# Side-chain chemistry of a nanobody against a bacterial response regulator

A largely helical surface crowded with charges poses an awkward problem for a binder. Its acidic and basic side chains are well solvated, so covering them carries a cost, and a charge that complements one may repel its neighbour. The site studied here, on a response regulator transcription factor from Actinomycetota, mixed aspartates, glutamates and arginines with leucines and a loop phenylalanine.

Target sequence: MQGETESAEEREFGLTPRERDVLRLVADGRTDRQIAEELFISVKTAGAHVSNILAKLGVRSRVQAATAAHRHELI

Starting nanobody (VHH): QVQLVESGGGLVQAGGSLRLSCAASGRTSSIYIVGWFRQAPGKEREIVGAISINFGSTYYADSVRGRVTISRDYAQNTVYLQMNSLKPEDTAVYYCAAKDRSSRRLGLGPSKYDYWGQGTQVTVSS

In silico complex, binder last:
Amino acid sequence: MQGETESAEEREFGLTPRERDVLRLVADGRTDRQIAEELFISVKTAGAHVSNILAKLGVRSRVQAATAAHRHELI
Amino acid sequence: QVQLVESGGGLVQAGGSLRLSCAASGRTSSIYIVGWFRQAPGKEREIVGAISINFGSTYYADSVRGRVTISRDYAQNTVYLQMNSLKPEDTAVYYCAAKDRSSRRLGLGPSKYDYWGQGTQVTVSS
């Protein structure tokens, strides 16, 4: 499974399509409430997505996630 | 700076279908949510559903769930409300409304929308 880890997995970090949508909003500086509004999900669900994104990217904050998103062209 | 114009209203028999259109013009790039509302005689204006312009996510009120679909044609700056299995209680004036990114008022209520169309009448006869 060598080649796929350098191409797709590295650039996506295993993000689901919904998580990529959430990451784009995080990178735009949206709060969990604003994410919830725009995607028509609960604030709790928006927060869970953000937490999952942080874990998948290996970062500790929304600022770091936004930086990683741009650095790795995830959005 | 945004103008919304609804069309497609009219008289339809119960059980029938109707598609409403909401055409947007002007500075539409700042619009991020379009909602459909309706107001029946003697009732308050209520949300029917909404769509996120950039993500395509949709919301539908319980009163119409399973009978309506909201979609968009971003090439024509148009949002559609497809209504099926229409009932006499769906009789109302239908409005489209839009939220501007610059105001970003959270919530689904009519006071949270920045631009409104003039409305189109839908009448469902038995």
């Amino acid at each position: 499974m060598q080649g796929e880890t350098e191409s797709a997995e590295e650039r996506e970090f295993g993000l689901t399509p919904r998580e990529r949508d959430v990451l784009r909003l995080v990178a735009d500086g949206r709060t969990d409430r604003q994410i919830a509004e725009e995607l028509f999900i609960s604030v709790k669900t928006a927060g869970a997505h953000v937490s999952n994104i942080l874990a998948k990217l290996g970062v500790r904050s929304r600022v770091q996630a936004a930086t990683a998103a741009h650095r790795h062209e995830l959005i | 700076q945004v103008q919304l114009v609804e069309s497609g209203g009219g008289l339809v028999q119960a059980g029938g279908s109707l598609r409403l259109s909401c055409a947007a013009s002007g500075r539409t790039s700042s619009i991020y949510i379009v909602g459909w509302f309706r107001q029946a005689p003697g009732k308050e204006r209520e949300i029917v559903g909404a769509i996120s312009i950039n993500f395509g996510s949709t919301y539908y009120a319980d009163s119409v769930r399973g009978r309506v679909t909201i979609s968009r044609d971003y090439a024509q700056n148009t949002v559609y409300l497809q209504m099926n299995s229409l009932k006499p209680e769906d009789t109302a004036v239908y409005y489209c409304a839009a939220k501007d990114r610059s105001s970003r008022r959270l919530g689904l209520g009519p006071s949270k929308y920045d631009y409104w169309g003039q409305g189109t009448q839908v009448t469902v006869s038995s």

Nothing was measured: all structures and effects on binding were computational predictions. Residues were numbered sequentially along each chain, without an antibody numbering scheme. Each mutation was made in the nanobody, on the best design so far, and judged against that design.

## I51V

Predicted binding stayed put with I51V. In CDR2, isoleucine and valine alike only grazed the target's F40, so the missing methyl group probably had little to contribute. The mutation was not kept.

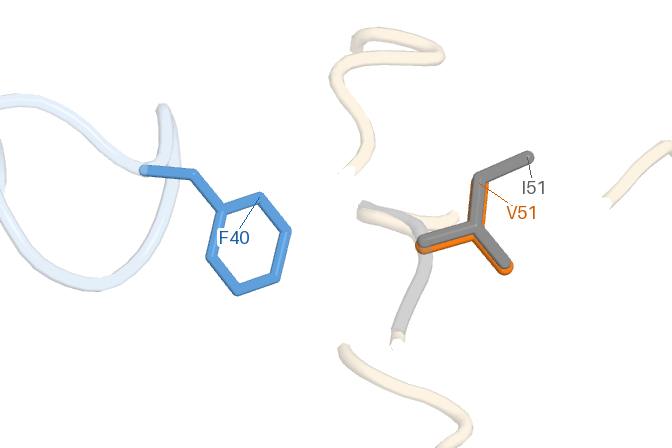
I51V beside the target's F40, with the old side chain gray, the new one orange and the target's residues blue. Only one of the repeated predictions is pictured each time, with dashes for its possible hydrogen bonds; the discussion ignores those that don't recur across predictions.

## Y32F

The predicted outcome of Y32F for engagement of the target was no change. The CDR1 tyrosine had hydrogen-bonded to the target's E37 and rested against both E37 and E38. Phenylalanine kept only the E38 contact, while the binder's L106 reached the target's R33. The hydroxyl appeared dispensable, but with no gain the tyrosine stayed.

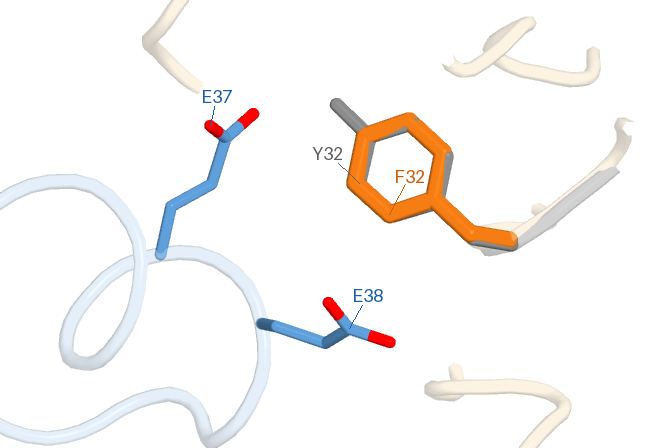
Y32F with the target's E37 and E38.

## L108F

Checked in silico, L108F looked like a wash and was set aside. Both side chains at this CDR3 position lay against the target's F40, and the binder's L106 again picked up the target's R33. An aromatic ring seemed to offer F40 nothing beyond the hydrophobic cover that leucine supplied.

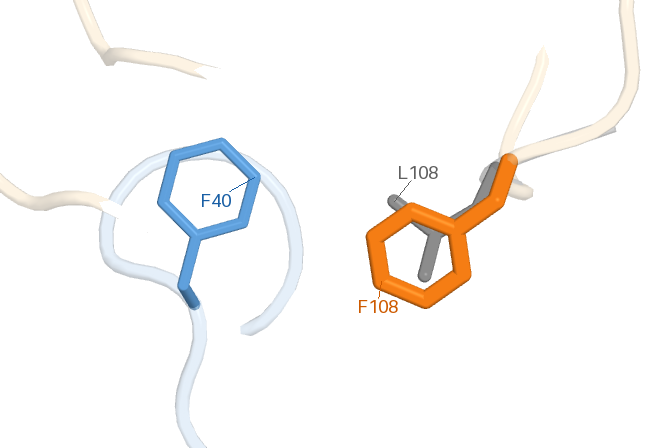
L108F next to the target's F40.

## S57N

With S57N, modelled binding held level. The CDR2 serine had hydrogen-bonded to the target's R18 and touched L39. Asparagine bonded instead to the backbone of L39 and leaned on L39 and F40. One polar contact apparently substituted for another, and serine was retained.

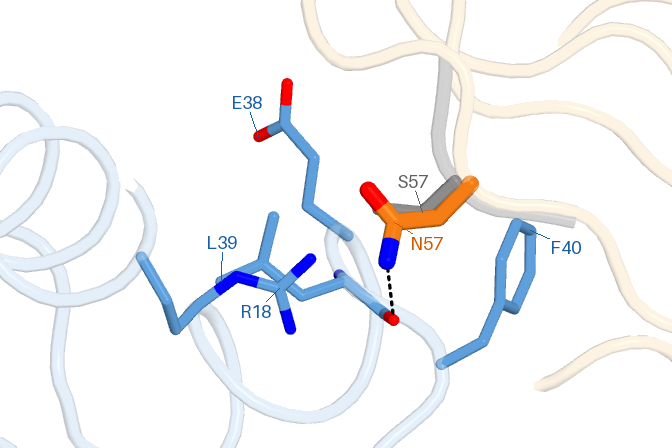
S57N among the target's R18, E38, L39 and F40.

## S52Y

The predicted outcome of S52Y was a large loss, and it was rejected. Serine, in CDR2, had sat against the target's E38 and hydrogen-bonded to its backbone. The tyrosine variant could not be placed reliably on the target. A residue so close to the target's main chain probably had no room for a ring.

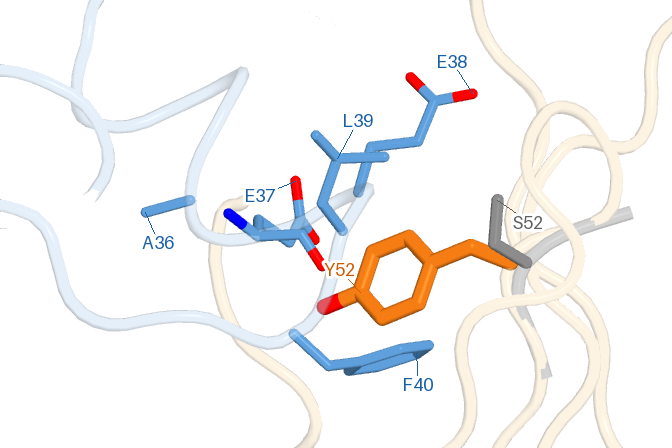
S52Y laid onto the earlier design's pose, with the target's A36 through F40.

## Y32D

In silico, Y32D looked like a downgrade and was dropped. Aspartate gave up the tyrosine's contacts with the target's E37 and formed a salt bridge with R30, but it also put a negative charge against E38. New contacts from the binder's S57, L106 and G107 did not compensate. Since phenylalanine had been tolerated, the likely cause was charge repulsion, loss of the ring, or both.

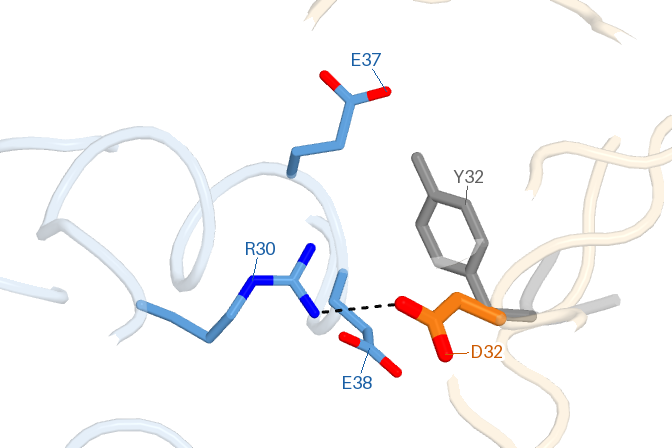
Y32D with the target's R30, E37 and E38.

## I33V

Predicted binding went down with I33V. The CDR1 isoleucine had spanned the target's E37 and F40, whereas valine reached only F40. Here a single methyl group seemed to matter, plausibly because it filled the space beside the glutamate's aliphatic stem. Isoleucine stayed.

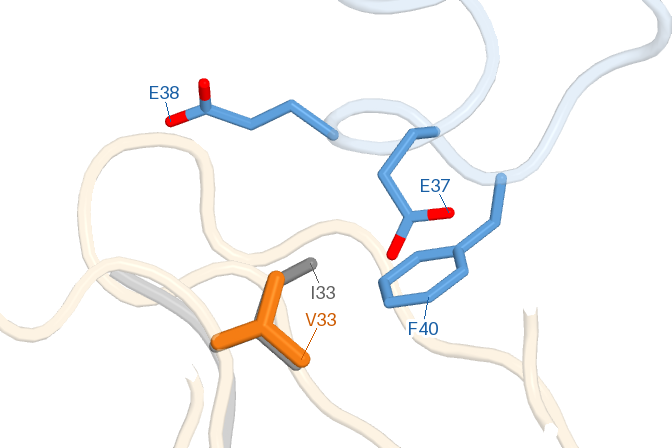
I33V near the target's E37, E38 and F40.

## F55L

For modelled engagement of the target, F55L was a loss and was discarded. The CDR2 phenylalanine had lain across the target's D21, R24, L25, E38 and L39; leucine touched only L25 and L39. The binder's S52 and S57 also lost their hydrogen bonds, although S57 gained contact with the target's F40. Hydrophobicity alone appeared insufficient without the ring's broad face.

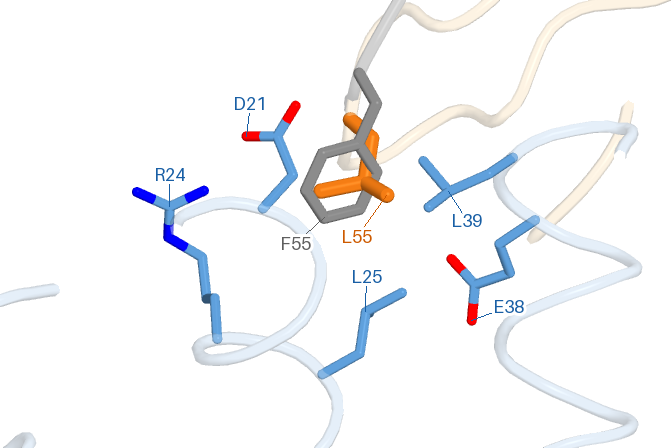
F55L against the target's D21, R24, L25, E38 and L39.

## R105K

Checked computationally, R105K looked like an upgrade, and it became the best design so far. Arginine and lysine at this CDR3 position carried the same charge, and each merely brushed the target's E37. The contacts did not explain the gain.

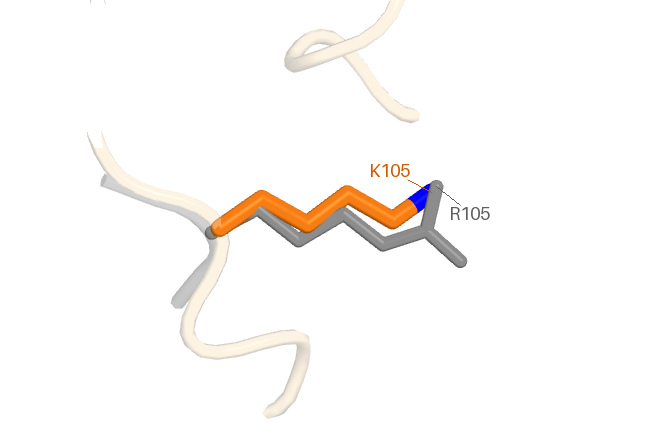
R105K, with no target residue close enough to be drawn.

## S57G

Modelled binding fell with S57G, which was not kept. Glycine lost the serine's contacts with the target's R18 and L39 and only skimmed F40. The binder's S52 and F55 lost contact with the target's E38 and R24, respectively, though its N54 and L106 gained contacts. Asparagine had done without the R18 bond, so the cost more likely came from uncovering L39 or loosening CDR2.

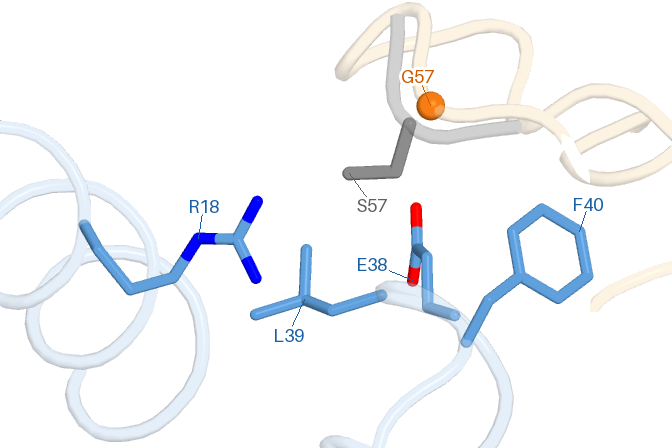
S57G with the target's R18, E38, L39 and F40.

## F55Y

The predicted outcome of F55Y was a loss, so phenylalanine remained. Tyrosine hydrogen-bonded to the target's D28 and still met R24, L25 and E38, but no longer D21 or L39. Hydrogen bonds from the binder's S52 and S57 rearranged around the target's E38, and a salt bridge from the binder's R101 to E38 disappeared. Satisfying the hydroxyl may have drawn the ring out of its hydrophobic seat.

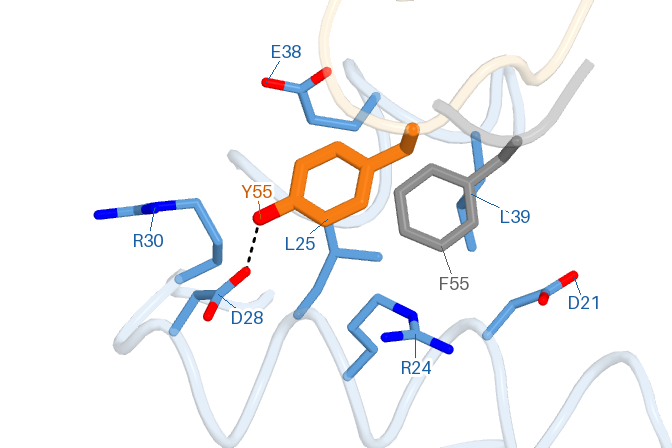
F55Y with the target's D21, R24, L25, D28, R30, E38 and L39.

## N54R

In silico, N54R looked like an improvement and joined R105K in the best design so far. The CDR2 asparagine had scarcely reached the target's E38, while arginine formed a salt bridge with D28. Its length and charge presumably let it engage that aspartate without displacing the neighbouring ring of the binder's F55.

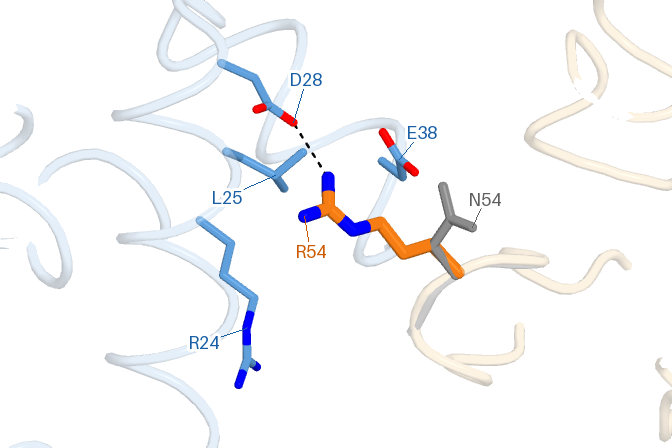
N54R among the target's R24, L25, D28 and E38.

## K99R

Predicted binding dropped with K99R. Both residues at this CDR3 position formed a salt bridge with the target's E37, but with arginine the binder's Y32 and I33 lost their contacts with that glutamate. The bulkier guanidinium group may have disturbed the fit around E37, echoing the contact lost in I33V. Lysine was kept.

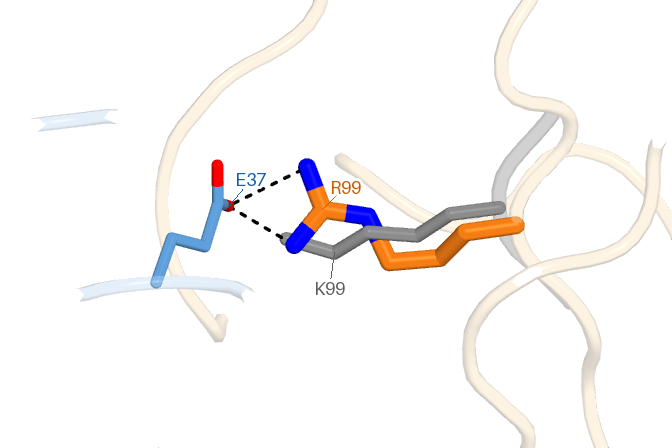
K99R with the target's E37.

## S102A

S102A made no appreciable difference to modelled engagement and was not adopted. Neither serine nor alanine at this CDR3 position held a lasting contact with the target, consistent with a hydroxyl that played no part in the interface.

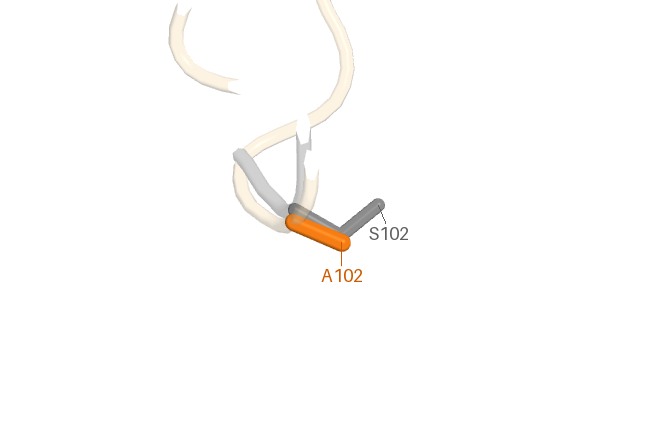
S102A, with no target residue near enough to be shown.

## R54L

Checked in silico, R54L looked like a downgrade, and arginine stayed. Leucine gave up the salt bridge to the target's D28 and made only glancing contact with R24 and E38. Together with the earlier asparagine, this suggested that the position rewarded a positive charge able to reach D28, rather than nonpolar bulk.

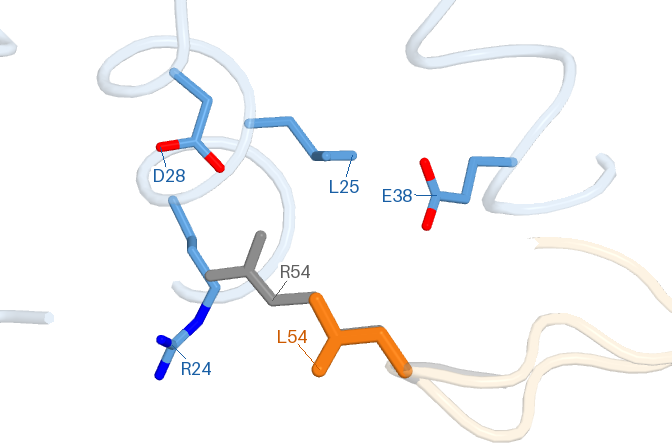
R54L with the target's R24, L25, D28 and E38.

## A50V

Predicted binding fell steeply with A50V, which was rejected. Like alanine, valine at the start of CDR2 touched the target's F40, and the binder's S52 and S57 now did too. However, the binder's S57 lost its bond to the target's R18, and its L106 lost contact with E37. The branched side chain probably crowded F40 and shifted the interface.

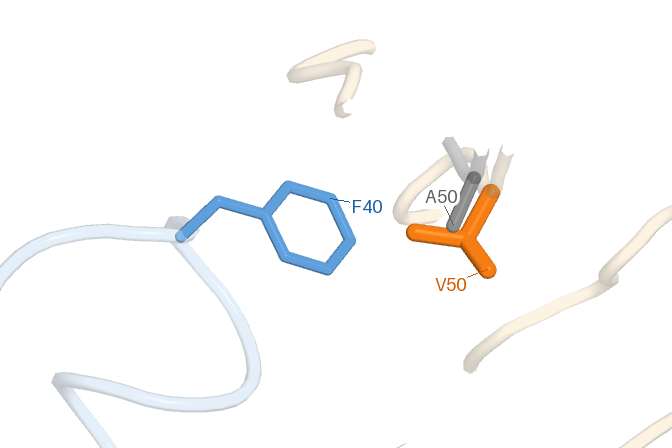
A50V beside the target's F40.

## G107P

The computed outcome of G107P was a severe loss, and glycine was retained. This CDR3 residue had only lightly touched the target's E37, yet the proline variant gave no trustworthy complex. Proline restricts the backbone and lacks an amide hydrogen, so it may have broken the loop shape that presented the binder's L106 and L108.

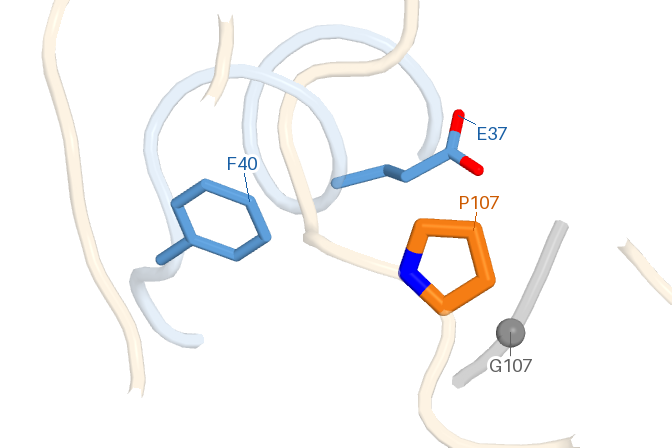
G107P laid onto the earlier design's pose, with the target's E37 and F40.

## R104G

In silico, R104G looked like an upgrade and was carried forward. In the starting design, this CDR3 arginine had touched the target's Q34 and formed a salt bridge with E38, but by this stage only its proximity to the like-charged R30 remained. Glycine made no persistent contact, and the binder's S57 lost its bond to the target's R18. Relief of repulsion was a plausible explanation, as was added loop freedom.

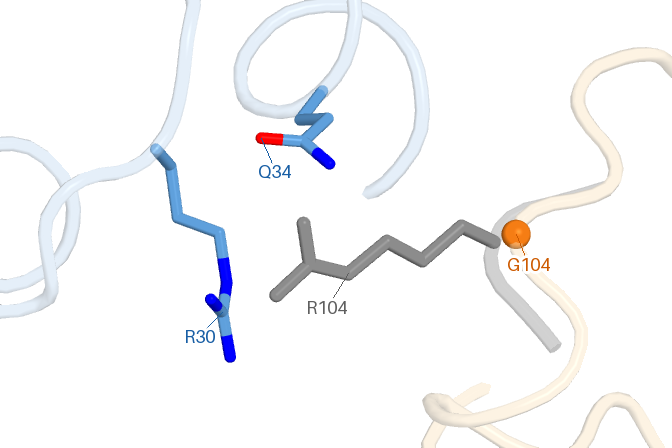
R104G with the target's R30 and Q34.

## The resulting nanobody

The best design overall combined N54R, R104G and R105K. It was predicted to bind far better than the start, although its modelled interface was only moderately confident.

Final sequence: QVQLVESGGGLVQAGGSLRLSCAASGRTSSIYIVGWFRQAPGKEREIVGAISIRFGSTYYADSVRGRVTISRDYAQNTVYLQMNSLKPEDTAVYYCAAKDRSSGKLGLGPSKYDYWGQGTQVTVSS

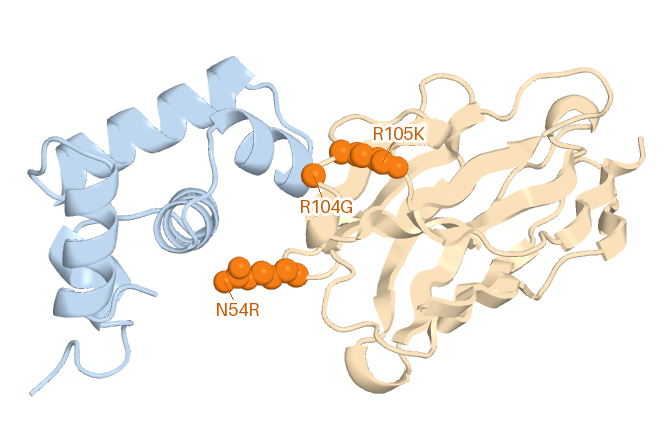
The final complex, with the target pale blue, the binder pale orange and the side chains that differ from the start as orange spheres.

## What the target asked of a binder

The modelled interface centred on the target's E37 to F40. Around F40 lay the binder's I33, A50, Y59 and L108. The predictions favored the full length of isoleucine at 33 and a small residue at 50, while 108 accepted leucine or phenylalanine; Y59 was not varied. Over the target's L25 and L39, they preferred phenylalanine at binder position 55 to leucine or tyrosine, supported by a small serine at 52 and serine or asparagine at 57.

For the target's acidic residues, the predictions favored lysine at binder position 99 facing E37, arginine at 54 reaching D28, and an uncharged aromatic ring at 32 against E38. In the final model, the binder's R101 paired with E38, while L106 and the G107 backbone met E37. Glycine at 104 and, for unclear reasons, lysine at 105 were preferred to arginine.

The predictions weighed most heavily against added bulk at binder positions 50 and 52 and proline at 107, and also against an acid at 32 or glycine at 57. A positive charge near the target's R30 seemed best avoided unless it also had an acidic partner. Throughout, a new hydrogen bond or salt bridge was not enough for a predicted gain when it came at the expense of the existing fit.